The binder, a nanobody, covered a patch of a bacterial Ig domain-containing protein where loops, strands and a short stretch of helix meet. The sequence shown may be just one domain of that protein.

Target: MARFPTLGPGDKVRDKHLPDRLTEESLDSSYAPVSRAAKNPDEIAVGAITRSANGAATGFSVVWDDGATGVFVGTESTTTPGAIDSYTVTHVLGGVTTTYTQPALTRNASGAVTARPAMTVS

Starting nanobody: DVQLVESGGGLVQPGGSLRLSCAASESIVSTTNMAWYRQGPGEQRELVAVITIGDTTFYADSVKGRFTISRDNAKNMVYLLMSNLRPEDTAVYYCNRFRRGPWGQGTQVTVSS

Numbering runs sequentially along each chain, not by an antibody scheme. On the target, the patch mixed nonpolar I44, V46 and V63 with polar S61 and T69 and acidic E43, D65 and D66. All structures and binding outcomes here were predicted by computer, not measured. Each mutant was built on the running best, initially the starting nanobody, and its substitutions were carried forward only if predicted binding improved.

## Mutant 1

With F to Y at position 58 and R to Y at position 100, the binder was predicted to hold the target less firmly. In CDR2, F58 had rested against the target's V46, S61, V63 and T69, while R100 in CDR3 had formed a salt bridge with D65. The mutant could not be placed reliably. An awkward hydroxyl or the lost charge could have been responsible.

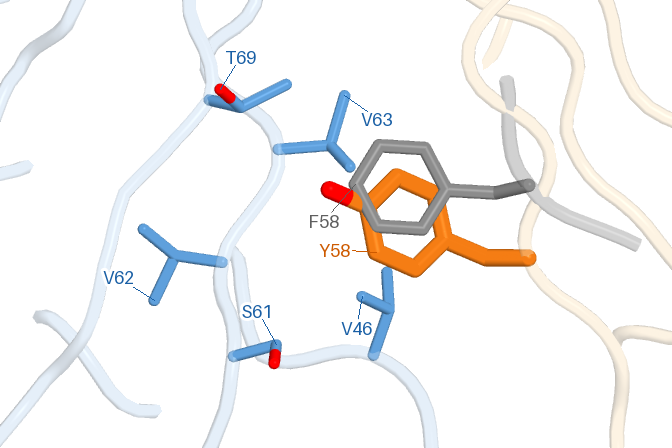
F to Y at position 58 with target V46, S61, V63 and T69, showing the old side chain in gray, the new in orange and the target's residues in blue. In every panel, a dashed line is a polar contact in that particular model; the text follows the consensus of the predictions, so the two can differ.

## Mutant 2

Changing N to Y at position 33 and F to P at position 98 sharply reduced predicted binding. N33 in CDR1 had touched the target's V63 and hydrogen-bonded to the W64 backbone, and F98 in CDR3 had covered I44, V46 and V63. No trustworthy pose emerged. Tyrosine may have been too bulky, or proline too small and restrictive.

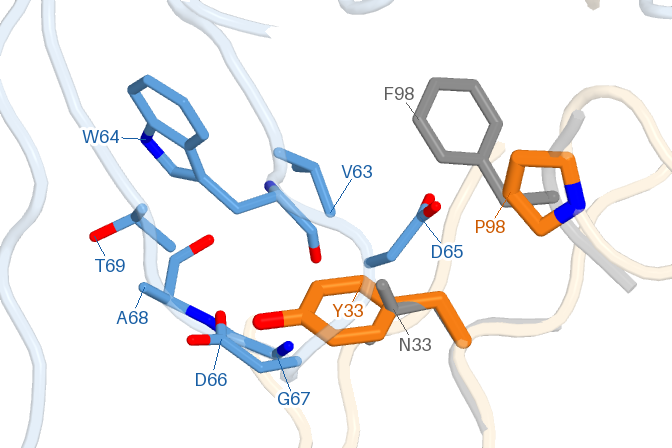
N to Y at position 33 and F to P at position 98, with target V63, W64 and D65.

## Mutant 3

For T to I at position 56 with F to L at position 98, predicted affinity came out far behind the running best. T56 in CDR2 had leaned on the target's T69. Leucine kept position 98 nonpolar but gave up the broad ring, a possible reason why the complex became uncertain, although isoleucine could also have contributed.

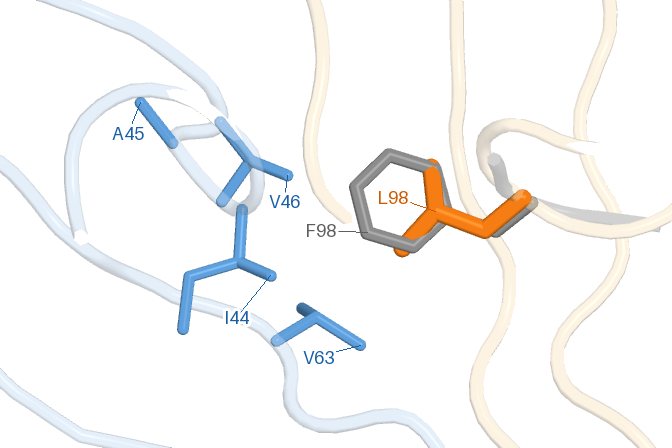
F to L at position 98, with target I44, V46 and V63.

## Mutant 4

With F to H at position 58, R to K at position 99 and G to Y at position 101, the modelled hold was much weaker. R99 in CDR3 had formed salt bridges with the target's E43 and D65, hydrogen-bonded to the E43 backbone and touched I44. G101 had no lasting contact. Lysine keeps the charge but offers fewer hydrogen bonds, and histidine is more polar than phenylalanine. Without a dependable pose, the effects could not be separated.

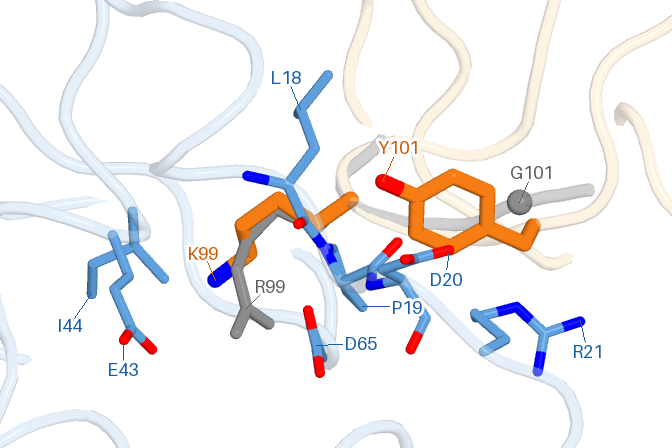
R to K at position 99 and G to Y at position 101, with target D20, E43, I44 and D65.

## Mutant 5

Changing G to K at position 101 improved predicted binding, making this the running best. Neither residue touched the target consistently from this CDR3 position. The pose shifted, and the binder's R100 lost its salt bridge with D65. The contacts did not explain the gain, though extra positive charge might suit this acidic region.

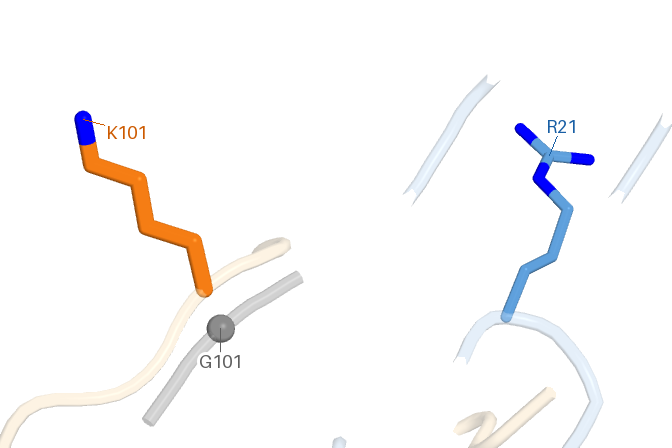
G to K at position 101, with target R21.

## Mutant 6

For I to M at position 53, T to S at position 56 and Y to P at position 59, predicted affinity came out ahead, and all three CDR2 substitutions were kept. M53 lay against the target's D66, whereas I53 had met G67. S56 gave up the steady contact with T69, and P59, like Y59, only grazed G47 and A48.

The pose moved again, bringing the binder's framework Y37 against the target's L18. The binder's R45 also met D15, sharing a hydrogen bond between their backbones. These additions may explain the gain, but no single substitution could be credited.

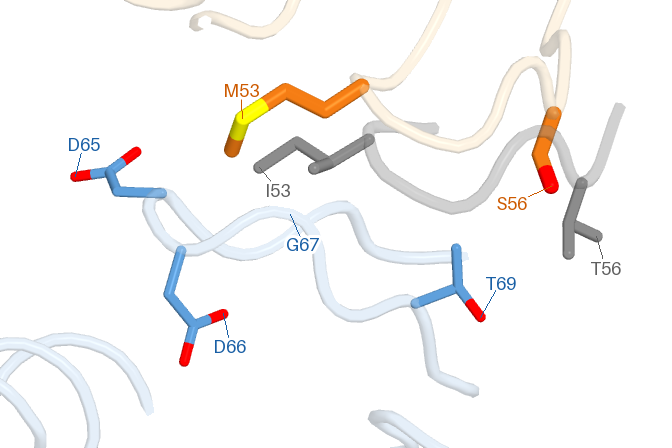
I to M at position 53 and T to S at position 56, with target D66, G67 and T69.

## Mutant 7

With V to I at position 50 and F to V at position 58, the binder was predicted to grip far less firmly. Both original CDR2 residues had pressed on the target's V46, and the mutant had no reliable placement. Isoleucine may have crowded that spot, or valine may have been too short to span the surface under F58.

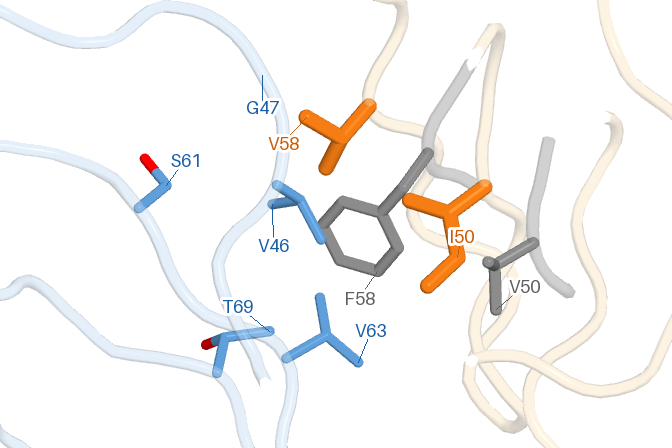
V to I at position 50 and F to V at position 58, with target V46, S61, V63 and T69.

## Mutant 8

Changing F to L at position 58, R to L at position 99 and R to F at position 100 greatly reduced predicted binding. By now both arginines touched the target's L22, and R99 still paired with E43 and D65. The pose became uncertain. Leucine cannot form those salt bridges, though losing the F58 ring may also have mattered.

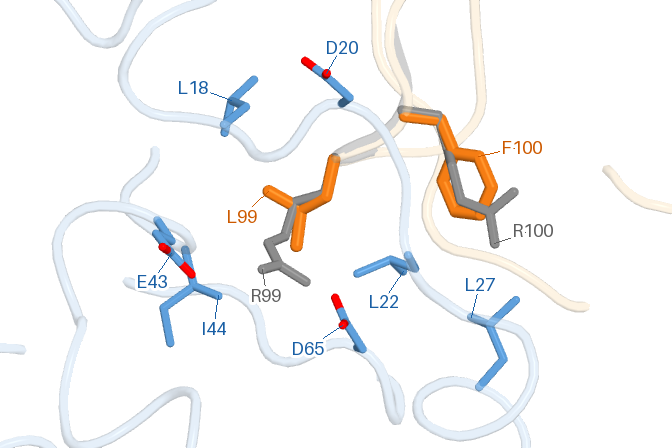
R to L at position 99 and R to F at position 100, with target L22, E43 and D65.

## Mutant 9

For M to I at position 53, F to L at position 98 and K to G at position 101, computed affinity fell far behind. In the running best, M53 touched the target's D66, and K101 had come to rest on D20. Reverting both while removing the ring over I44, V46 and V63 left no convincing complex and no clear single cause.

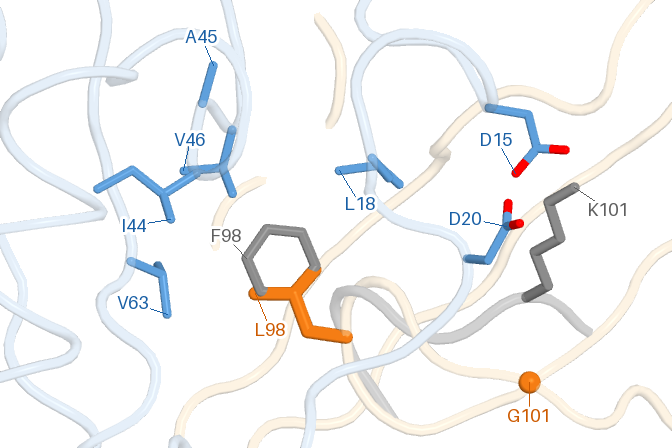
F to L at position 98 and K to G at position 101, with target D20, I44, V46 and V63.

## Mutant 10

With V to T at position 50 and F to Y at position 98, the predicted hold was far weaker. T50 still touched the target's V46. Y98 kept V46 and V63 but traded packing against I44 for a hydrogen bond to its backbone. In the binder's framework, E46 lost a salt bridge with the target's K12, and L47 lost contact with the target's V13 and V46. Adding hydroxyls beside a nonpolar patch may have cost more than the new bond repaid.

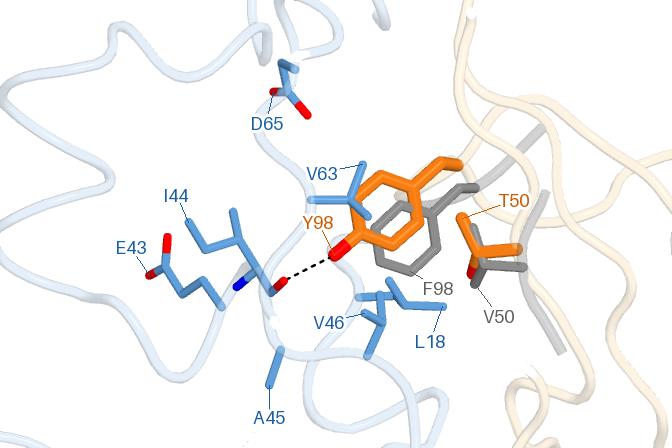
V to T at position 50 and F to Y at position 98, with target I44, V46 and V63.

## Mutant 11

Changing F to A at position 98 reduced predicted binding drastically and left the pose unresolved. This lone substitution isolated the ring's importance: a methyl group presumably could not cover the target's I44, V46 and V63.

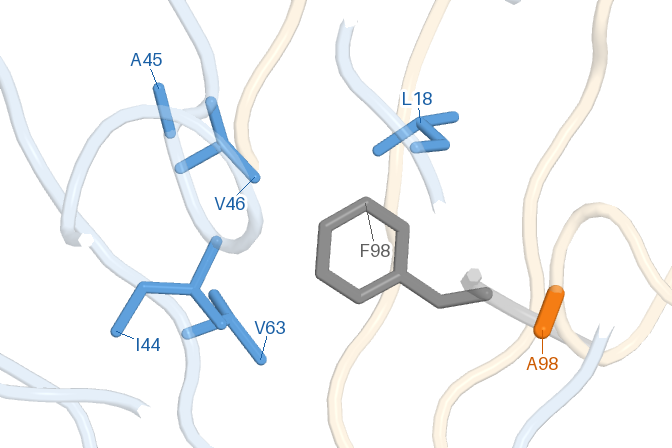
F to A at position 98, with target I44, V46 and V63.

## Mutant 12

For F to L at position 98 with K to G at position 101, predicted affinity trailed far behind, with no credible pose. Unlike mutant 9, this one kept M53, so that reversion was not needed for the loss. Poorer coverage of the target's nonpolar patch, removal of the lysine beside D20, or both could account for it.

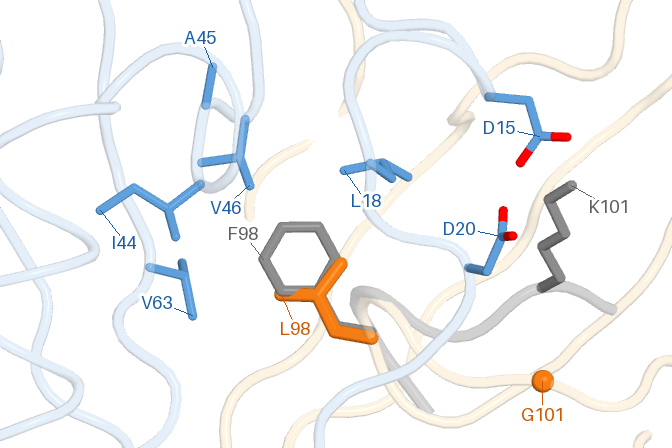
F to L at position 98 and K to G at position 101, with target D20, I44, V46 and V63.

## Mutant 13

With T to S at position 31 and T to S at position 52, the binder was predicted to hold more firmly and became the running best. Position 31 in CDR1 made no steady contact either way. S52 in CDR2 preserved the contact with the target's V63, while neighbouring M53 now reached G67 as well as D66. Removing a methyl group may have let the loop settle closer, though neither substitution was tested alone.

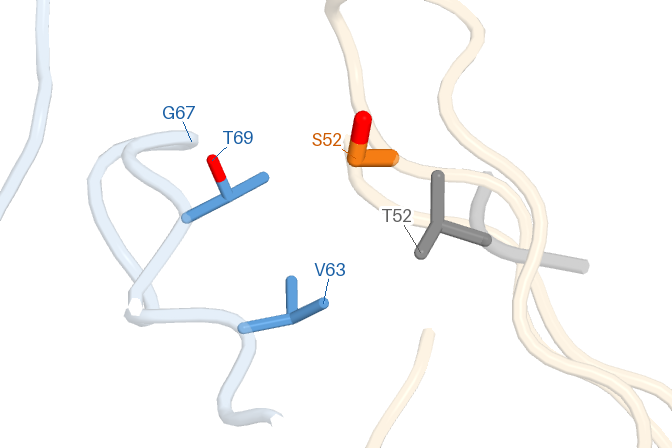
T to S at position 52, with target V63, G67 and T69.

## Mutant 14

Changing S to R at position 56 and R to L at position 100 cut predicted binding steeply. S56 had only brushed the target's T69, and R100 had skimmed S30 and Y31. Such light contacts did not explain why the mutant lacked a reliable pose.

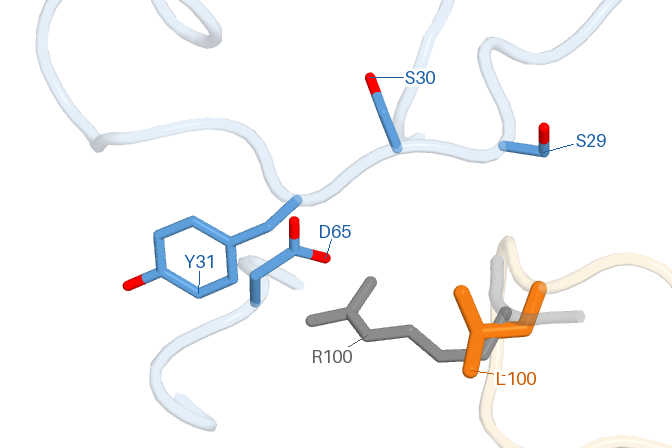
R to L at position 100, with target S30, Y31 and D65.

## Mutant 15

For M to Y at position 53, F to I at position 58 and R to Y at position 100, modelled affinity came out far behind, and placement was uncertain. A rigid ring replaced flexible methionine beside the target's D66 and G67, while isoleucine replaced the ring spanning V46, S61, V63 and T69. Either could have spoiled the fit, as could losing the arginine.

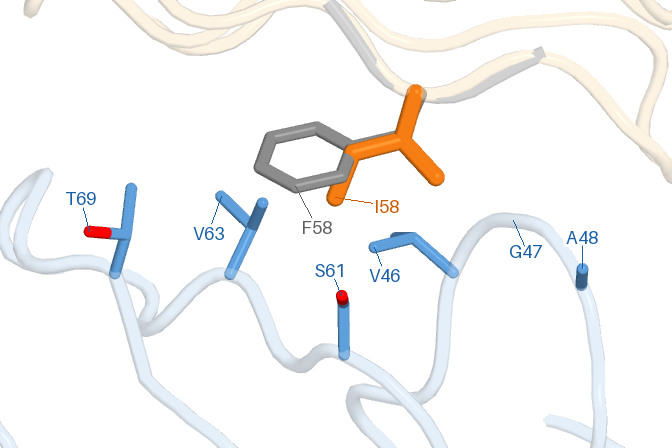
F to I at position 58, with target V46, S61, V63 and T69.

## Mutant 16

With S to H at position 56 and R to K at position 100, the predicted grip was much looser, and no pose could be trusted. The faint original contacts, with the target's T69 and with S30 and Y31, offered little explanation. Keeping a positive charge at position 100 was not enough alongside a larger residue at 56.

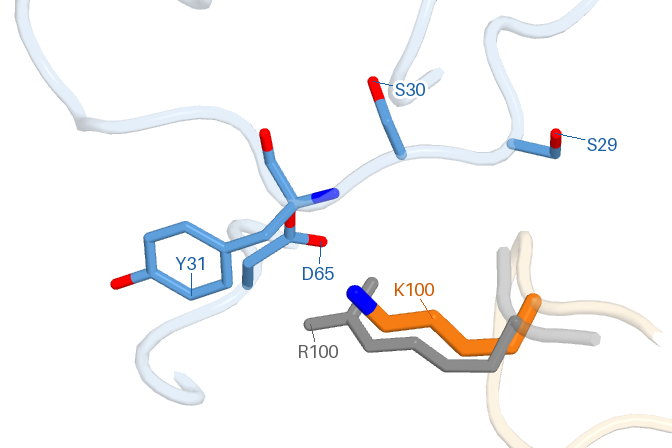
R to K at position 100, with target S30, Y31 and D65.

## Mutant 17

Changing N to D at position 33 severely reduced predicted binding and left no dependable complex. N33 had touched the target's V63 and hydrogen-bonded to the W64 backbone. Aspartate has a similar shape, but it lacks the amide's hydrogen-bond donor and brings a negative charge that nearby D65 may have repelled.

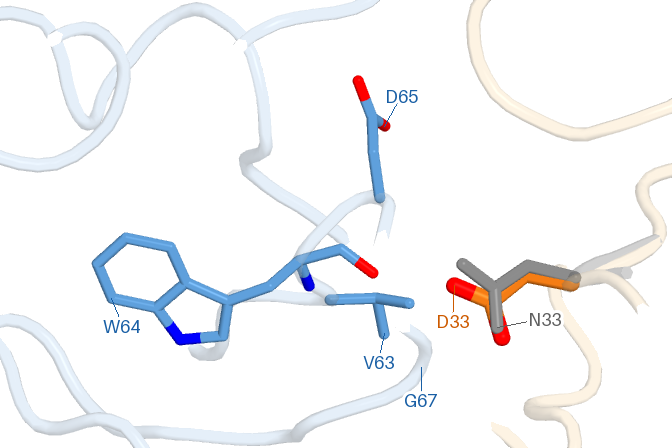
N to D at position 33, with target V63, W64 and D65.

## Mutant 18

For V to L at position 50 with S to P at position 52, predicted affinity landed far behind. These small residues had sat against the target's V46 and V63, respectively. The mutant's placement was unclear, perhaps because leucine crowded the interface or proline distorted CDR2.

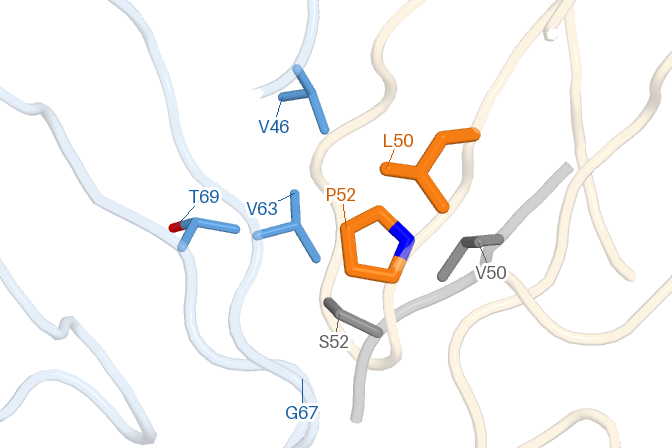
V to L at position 50 and S to P at position 52, with target V46 and V63.

## What the predictions favor

Mutant 13 was the overall best, with a confidently modelled interface and predicted binding far better than at the start. It carried S31, S52, M53, S56, P59 and K101.

Final nanobody: DVQLVESGGGLVQPGGSLRLSCAASESIVSSTNMAWYRQGPGEQRELVAVISMGDSTFPADSVKGRFTISRDNAKNMVYLLMSNLRPEDTAVYYCNRFRRKPWGQGTQVTVSS

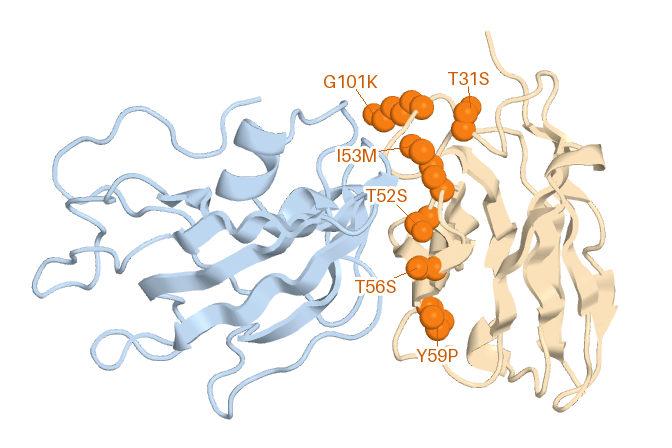
The whole final complex, with the target in pale blue, the binder in pale orange and side chains that differ from the start as orange spheres.

The predictions favored covering the target's I44, V46 and V63 with nonpolar side chains. The binder's F98 spanned all three, F58 reached from V46 and V63 to S61 and T69, and L47 and V50 added packing on V46. Around this core, they favored a neutral amide at position 33 for the target's W64 backbone, and arginine at 99 for salt bridges with E43 and D65 and hydrogen bonds to the S30 and E43 backbones. Small serines at 52 and 56, flexible methionine at 53 and lysine at 101 accompanied the gains, though only the lysine was introduced alone.

The clearest things to avoid, by these predictions, were stripping the ring from position 98 and placing an acid at 33. Every mutant altering V50, F58, R99 or R100 also fared worse, but each carried other substitutions, so the case for preserving those residues was less direct.